Walking through a computed binder series against an L7Ae-family protein from Aminomonas paucivorans

Target, a Ribosomal protein L7Ae/L30e/S12e/Gadd45 family member from Aminomonas paucivorans (possibly one domain of it): MEGGPKREERILGCLGILRRMGALVPGQDRVERALRSSGKWLVLFAEDTNGAVLRRLGALAARQGATIRPLKGIDRRLLGERLGLRPVQVLALPADEPLAERLSGWCDEGSDVHEQNQGV
Starting binder, a 67-residue minibinder: MSEEEERRRRYRILKRKLRELFRELYERGEVSEFEIELLEDLFDWLVRKGQIRSPEDVERFVEIYRQ

A model of the two together, with the target as the first chain:
């Protein structure tokens, strides 16, 4: 596997760096507190995020002008395992963090091509 | 020399130091090429914010990653 990392590996590797550098906010309570504070956020949801959690934090994120991205292919167990945490459904990081745009782009790969699910 | 040229010169000195440290980690298998690419992006941002200004700051940046 020396041909470069796959999409999910790029995302998880990047999140690992952010966690080690102290830039990642993991978990519902911490993410909610971050969203209510000043600043702009990127909020990432694991693929299997509980629907009630998704609706509640998604609505809060939208009100605060945060960017929201689903982590397709990456569930809470995989996130926890790769980040050295218990299973985690939601993460946040500052939107002006330089890696935030990379993460958003990788989350968008293959999801916006032929957007037949979105009706656009 | 303009202030912009001096800033660019200082940046190159800091970046060279960073790459020397990353070369050592890479040779020991402690960082991958992909990780270096991401860490360099973060480094550049911290330099622009004035949080990395000296070779000692560069050493601290790398040490935080290693922990």
């Amino acid at each position: 596997m020396e041909g470069g990392p796959k999409r999910e590996e790029r995302i998880l590797g990047c999140l690992g760096i952010l966690r080690r550098m102290g830039a990642l906010v993991p978990g519902q309570d911490r993410v909610e507190r971050a969203l209510r504070s000043s600043g702009k956020w990127l909020v990432l949801f694991a693929e299997d995020t509980n629907g009630a959690v998704l609706r509640r934090l998604g609505a809060l994120a939208a009100r605060q002008g945060a960017t929201i991205r689903p982590l397709k292919g990456i569930d809470r167990r995989l996130l926890g395992e790769r980040l050295g945490l218990r299973p985690v459904q939601v993460l946040a990081l500052p939107a002006d963090e330089p890696l935030a745009e990379r993460l958003s782009g990788w989350c968008d790969e293959g999801s916006d091509v032929h957007e037949q699910n979105q009706g656009v | 020399m303009s202030e912009e040229e001096e800033r660019r010169r200082r940046y190159r000195i800091l970046k060279r130091k960073l790459r020397e440290l990353f070369r050592e980690l890479y040779e020991r298998g402690e960082v991958s090429e992909f990780e270096i690419e991401l860490l360099e992006d973060l480094f550049d941002w911290l330099v622009r914010k004035g949080q990395i200004r000296s070779p000692e700051d560069v050493e601290r940046f790398v040490e935080i990653y290693r922990q």

Everything below, structures and outcomes alike, is computed; nothing here has been measured in a lab, so whether any of these designs binds is unknown.

The site on the target is made of helix residues Arg10, Cys14, Ile17, Leu18, Arg20, Met21, Leu99, Arg102 and Trp106, plus loop residues Pro5, Ala23, Asp96, Glu97 and Pro98. So it offers greasy surface, several positive charges and a small acidic patch. The binder covers it mostly with helix 2. In the starting model, the binder's Phe34 sits against Pro5, Arg10 and Trp106, Leu38 reaches Cys14, Ile17, Leu99 and Arg102, and Trp45 lies by Asp96, Glu97 and Pro98. Helix 3 adds Phe61, Ile64 and Tyr65 near Met21 and Arg20. Each mutant below is compared with the reference, meaning the best design so far.

The first mutant has threonine in place of Ile64, on helix 3. Predicted affinity is higher, and the edit is carried forward. Isoleucine touches the target's Met21, and the smaller, more polar threonine still does. The contacts therefore don't explain the gain.

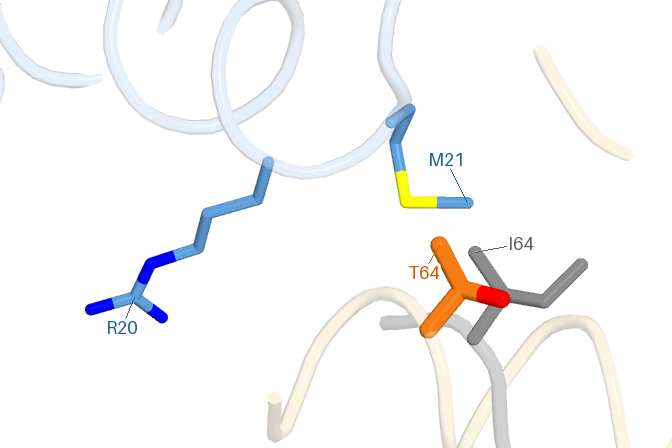
Threonine (orange) in place of Ile64 (gray) on the binder, with the target's Arg20 and Met21 in blue. Throughout, dashed lines are the polar contacts of just the one model drawn; the discussion ignores those that don't recur across predictions.

Next comes isoleucine in place of Phe34, on helix 2. The edit is predicted to be very damaging, and the reference stays as it was. Phe34 packs against the target's Pro5, Arg10 and Trp106; isoleucine keeps the first two but loses Trp106. A likely reason is that the smaller side chain, with no aromatic ring, fills less of the space beside that tryptophan.

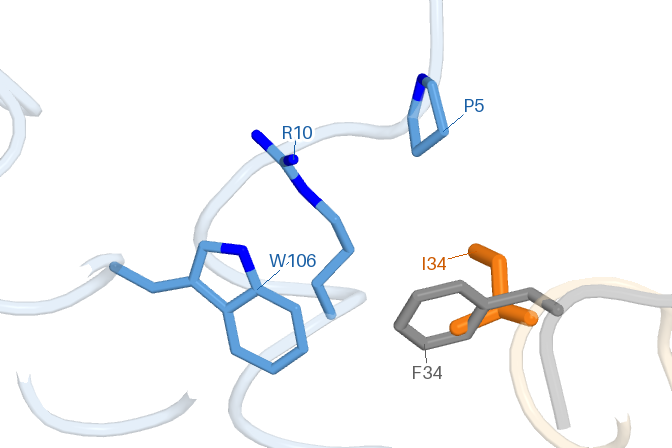
Isoleucine in place of Phe34, with the target's Pro5, Arg10 and Trp106.

The following mutant carries two edits on helix 2: aspartate in place of Glu33 and isoleucine in place of Asp41. Together they are computed to be favorable, and both join the reference. Residue 33 has no steady target contact before or after. At 41, aspartate's salt bridge with the target's Arg102 gives way to packing on Pro98, Leu99 and Arg102. Leu38 loses its contact with Arg102, and Trp45 its packing on Asp96 and Glu97. Greasy contact with Pro98 and Leu99 may be worth more than the lost charge pair, but the two edits were not separated.

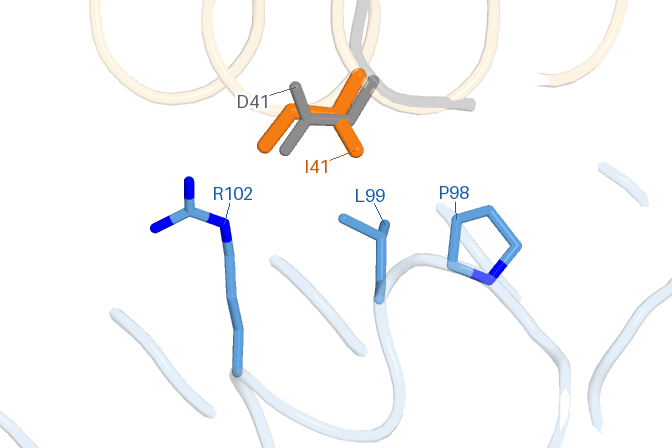
Isoleucine in place of Asp41, with the target's Pro98, Leu99 and Arg102.

Position 41 is then tried with leucine in place of Ile41. Predicted binding is reduced, so isoleucine stays. Leucine is just as greasy and the same size, yet it holds only Leu99, giving up Pro98 and Arg102, while Trp45 regains Glu97. The difference probably lies in the shape of the side chain rather than its polarity.

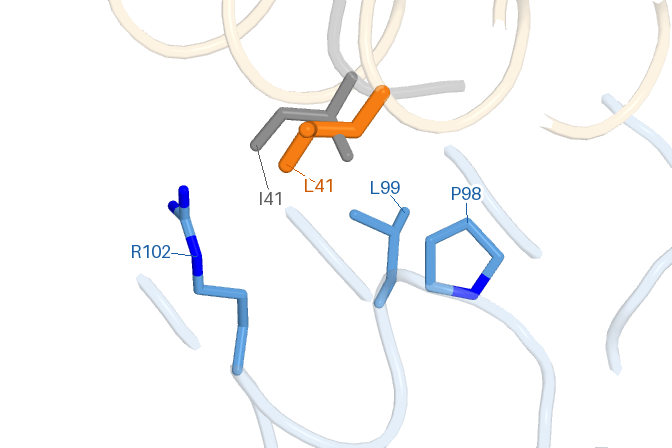
Leucine in place of Ile41, with the target's Pro98, Leu99 and Arg102.

Phe34 comes up again, this time with leucine in place of Phe34. This is predicted to impair binding severely, and the edit is dropped. Of phenylalanine's three partners, leucine keeps only Arg10; Pro5 and Trp106 are both lost. As with isoleucine, an aliphatic side chain seems a poor substitute for the ring.

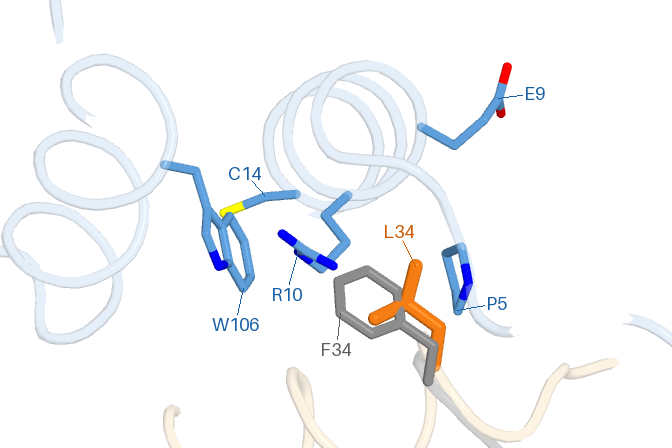
Leucine in place of Phe34, with the target's Pro5, Glu9, Arg10, Cys14 and Trp106.

The next mutant has arginine in place of Leu42, also on helix 2. The edit is predicted to be advantageous and enters the reference. In the reference, Leu42 packs on the target's Pro98 and Leu99. Arginine gives up Pro98, keeps Leu99, and adds both packing and a salt bridge with Glu97. The simplest inference is that a positive charge suits a spot beside an acidic target residue.

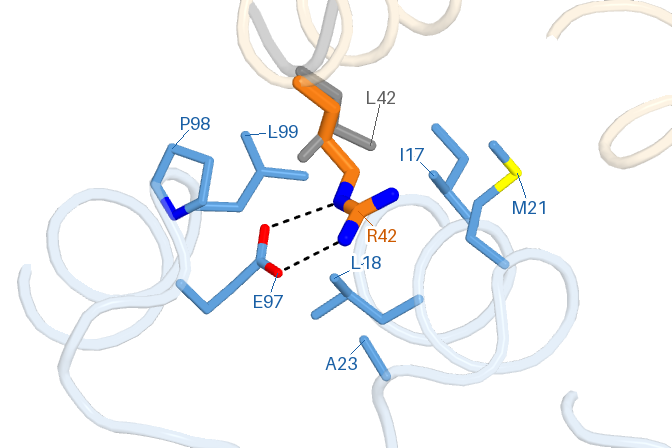
Arginine in place of Leu42, with the target's Ile17, Leu18, Met21, Ala23, Glu97, Pro98 and Leu99.

Another double mutant follows, with tryptophan in place of Leu38 and lysine in place of Arg42. Predicted affinity is far lower, and neither edit is kept. Tryptophan holds all of leucine's partners (Cys14, Ile17, Leu99 and Trp106) and adds Arg10 and Gly13. Lysine keeps the salt bridge with Glu97, though it trades packing on Glu97 and Leu99 for Met21. Elsewhere, Phe34 loses Arg10 and Trp106 and gains Gly4, and Glu37 loses its salt bridge with Arg102. Perhaps the bulk of tryptophan pushes its neighbors out of place, but the pair can't be split into separate effects.

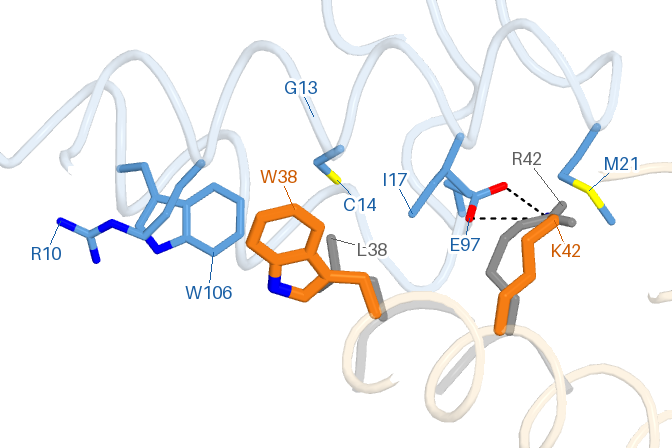
Tryptophan in place of Leu38 and lysine in place of Arg42, with the target's Arg10, Gly13, Cys14, Ile17, Met21, Glu97 and Trp106.

Now a loop position: threonine in place of Ser32, just ahead of helix 2. Predicted binding is unchanged, and serine stays. Neither residue has a steady contact with the target, which fits the flat result. The one difference is a hydrogen bond from the backbone of Tyr65 to the target's Arg20, with no visible benefit.

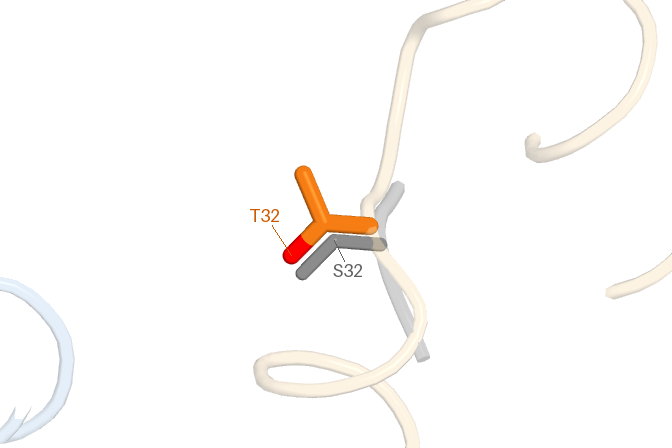
Threonine in place of Ser32, with no target residue close enough to be drawn.

Near the start of the chain, the next mutant has leucine in place of Ser2. The edit is predicted to be tolerated, with no real change, and it is not adopted. This loop residue has no steady target contact in either form, so swapping a small polar side chain for a greasy one leaves the interface alone.

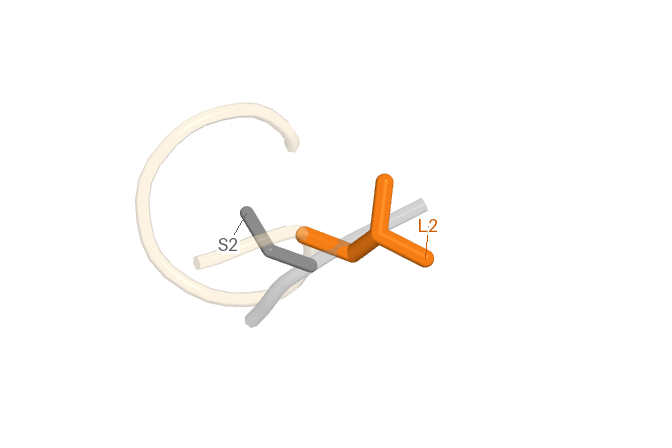
Leucine in place of Ser2, with no target residue close enough to be drawn.

On helix 1, leucine is placed in place of Phe22. Predicted affinity is about the same, and the reference keeps phenylalanine. Residue 22 has no steady contact with the target. Trp45 picks up packing on Asp96 and the Tyr65 backbone gains a hydrogen bond to Arg20, but these small shifts bring no predicted gain.

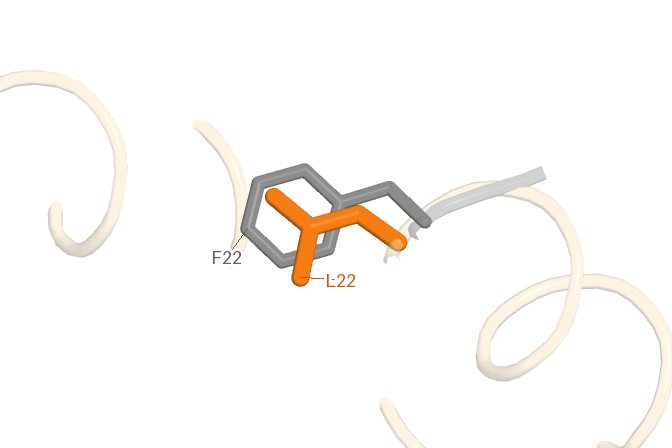
Leucine in place of Phe22, with no target residue close enough to be drawn.

Back at the Trp106 contact, the next mutant has histidine in place of Phe34. It is computed to be unfavorable, though less severely than isoleucine or leucine here, and phenylalanine stays. Histidine keeps Arg10 and Trp106 but loses Pro5. It has a ring, but a smaller and more polar one, which probably suits this greasy contact less well.

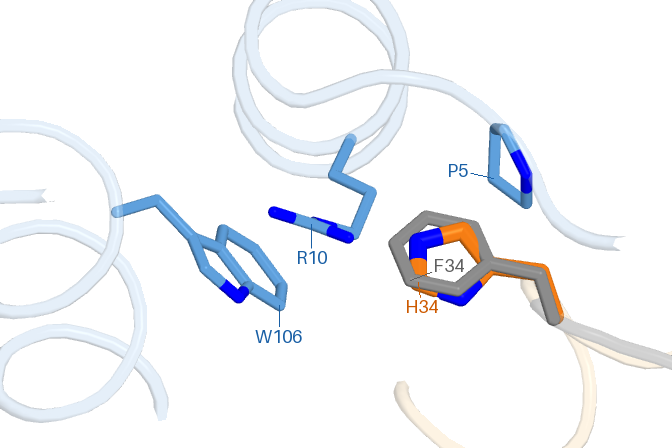
Histidine in place of Phe34, with the target's Pro5, Arg10 and Trp106.

Position 42 returns with glutamate in place of Arg42. Predicted binding is reduced, and arginine is retained. Glutamate still packs on Leu99, but the salt bridge with the target's Glu97 is gone and two negative charges now sit close together. That repulsion is the likely cause.

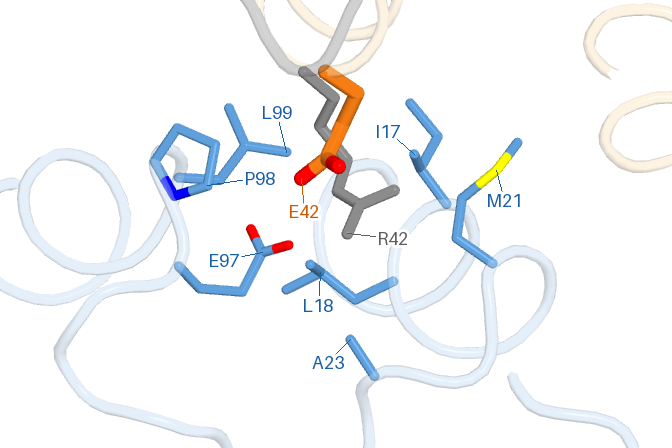
Glutamate in place of Arg42, with the target's Ile17, Leu18, Met21, Ala23, Glu97, Pro98 and Leu99.

Two edits come together again: aspartate in place of Glu35 and glutamine in place of Leu38. As a pair they are predicted to be tolerated, about level with the reference, and they are not carried on. Aspartate still packs on Ile17. Glutamine loses Cys14 and Trp106, keeps Ile17 and Leu99, and gains a hydrogen bond to Arg102. Phe34 picks up Gly13 and Cys14, while Tyr65 loses its hydrogen bond to Arg20. The new polar contact may offset the lost packing, though either edit could be hiding the effect of the other.

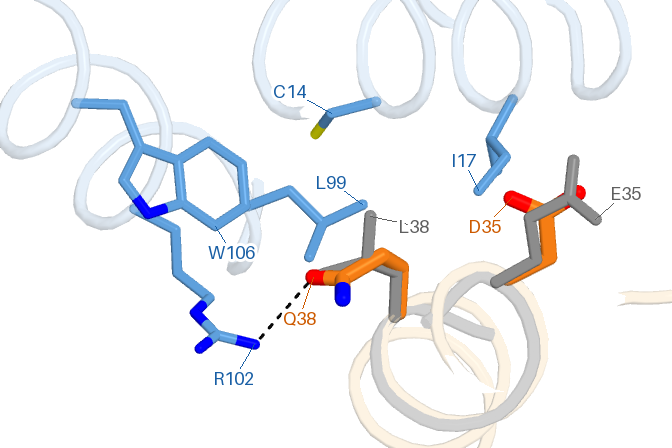
Aspartate in place of Glu35 and glutamine in place of Leu38, with the target's Cys14, Ile17, Leu99, Arg102 and Trp106.

The next mutant has isoleucine in place of Leu39, on helix 2. The edit is predicted to impair binding, and leucine stays. Both side chains pack on the target's Ile17, and they are equally greasy. Tyr65 swaps one hydrogen bond to Arg20 for another made by its backbone. The contacts give no clear reason for the drop.

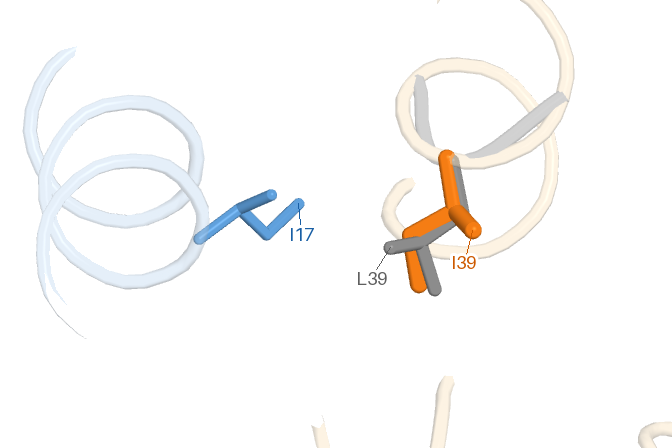
Isoleucine in place of Leu39, with the target's Ile17.

Position 38 is then tested alone, with arginine in place of Leu38. Predicted affinity is much lower, and the edit is rejected. Leucine packs on Cys14, Ile17, Leu99 and Trp106; for arginine the model gives no placement reliable enough to list contacts. A long, charged side chain is probably a poor match for such greasy surroundings.

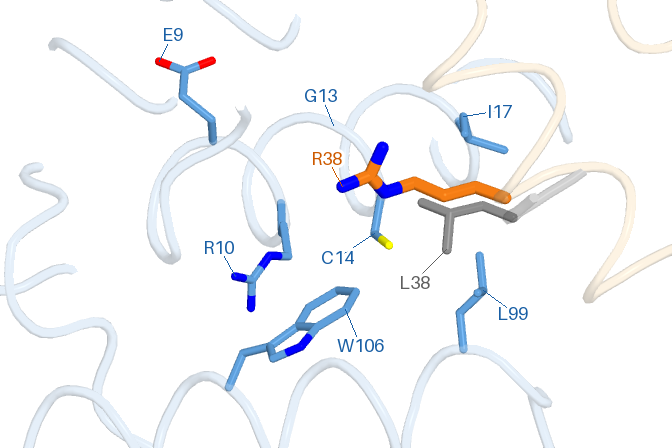
Arginine in place of Leu38, with the target's Glu9, Arg10, Gly13, Cys14, Ile17, Leu99 and Trp106.

On helix 3, arginine is tried in place of Tyr65. Predicted binding is reduced, and tyrosine remains. Tyrosine packs on the target's Ile17 and Arg20 and hydrogen-bonds to Arg20. With arginine, only a backbone hydrogen bond to Arg20 remains, although Leu39 gains Met21. Placing a positive charge next to Arg20 is a plausible part of the problem.

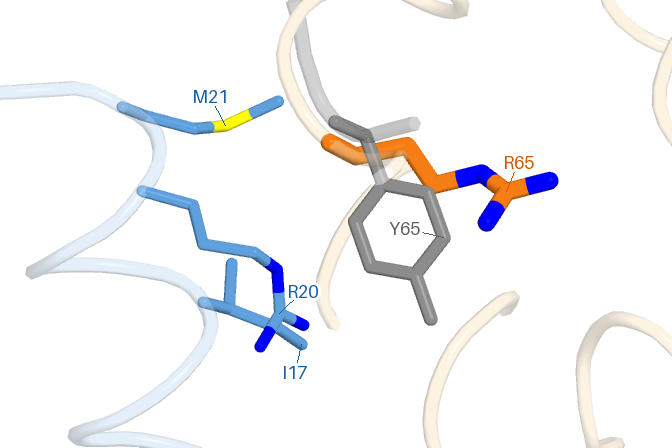
Arginine in place of Tyr65, with the target's Ile17, Arg20 and Met21.

The next mutant has serine in place of Glu37, on helix 2. Predicted binding is unchanged, and the edit is not taken up. Glutamate forms a salt bridge with the target's Arg102, while the short, uncharged serine has no steady contact. The likely reading is that this charge pair adds little to the predicted affinity.

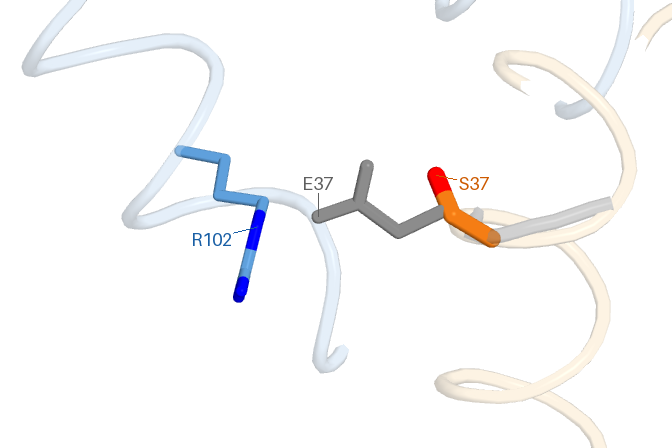
Serine in place of Glu37, with the target's Arg102.

That closes the series. The best design is the reference carrying Asp33, Ile41, Arg42 and Thr64, and its predicted affinity is far higher than that of the starting binder.

Best design: MSEEEERRRRYRILKRKLRELFRELYERGEVSDFEIELLEIRFDWLVRKGQIRSPEDVERFVETYRQ

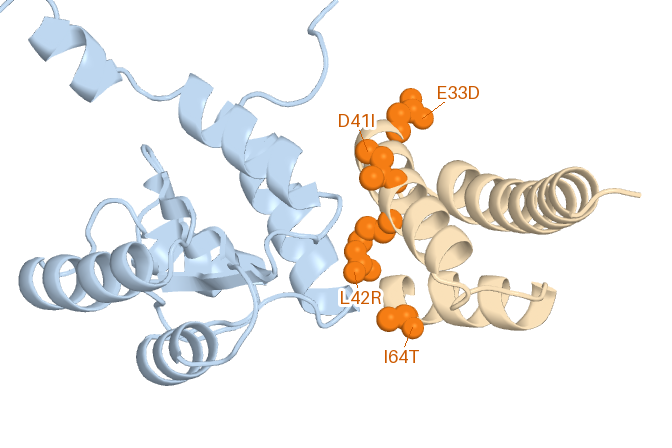
The whole complex, target in pale blue and binder in pale orange, with the side chains that differ from the starting design as orange spheres.

What does this target want from a binder? The predictions favor a greasy helix 2 with well-placed charge. Position 34 carries much of the interface and calls for phenylalanine against Pro5, Arg10 and Trp106; isoleucine and leucine cost a lot, histidine somewhat less. Position 38 suits leucine, among Cys14, Ile17, Leu99 and Trp106. Arginine is best avoided there; glutamine passes only alongside the edit at 35, and tryptophan was seen only in a poor pair with Lys42.

At 41, isoleucine is favored over leucine, while its advantage over aspartate comes from a mutant that also changed residue 33. Position 42, facing Glu97, favors arginine over leucine or glutamate; lysine remains unresolved. Leucine is preferred to isoleucine at 39, tyrosine to arginine at 65 beside Arg20, and threonine to isoleucine at 64, the first and last for reasons the contacts don't show. Glu37 looks replaceable despite its salt bridge, and the edits tried at 2, 22 and 32, away from the target, make no predicted difference. Above all, the predictions advise against removing the ring at 34, putting a positive charge at 38 or 65, or placing a negative one beside Glu97.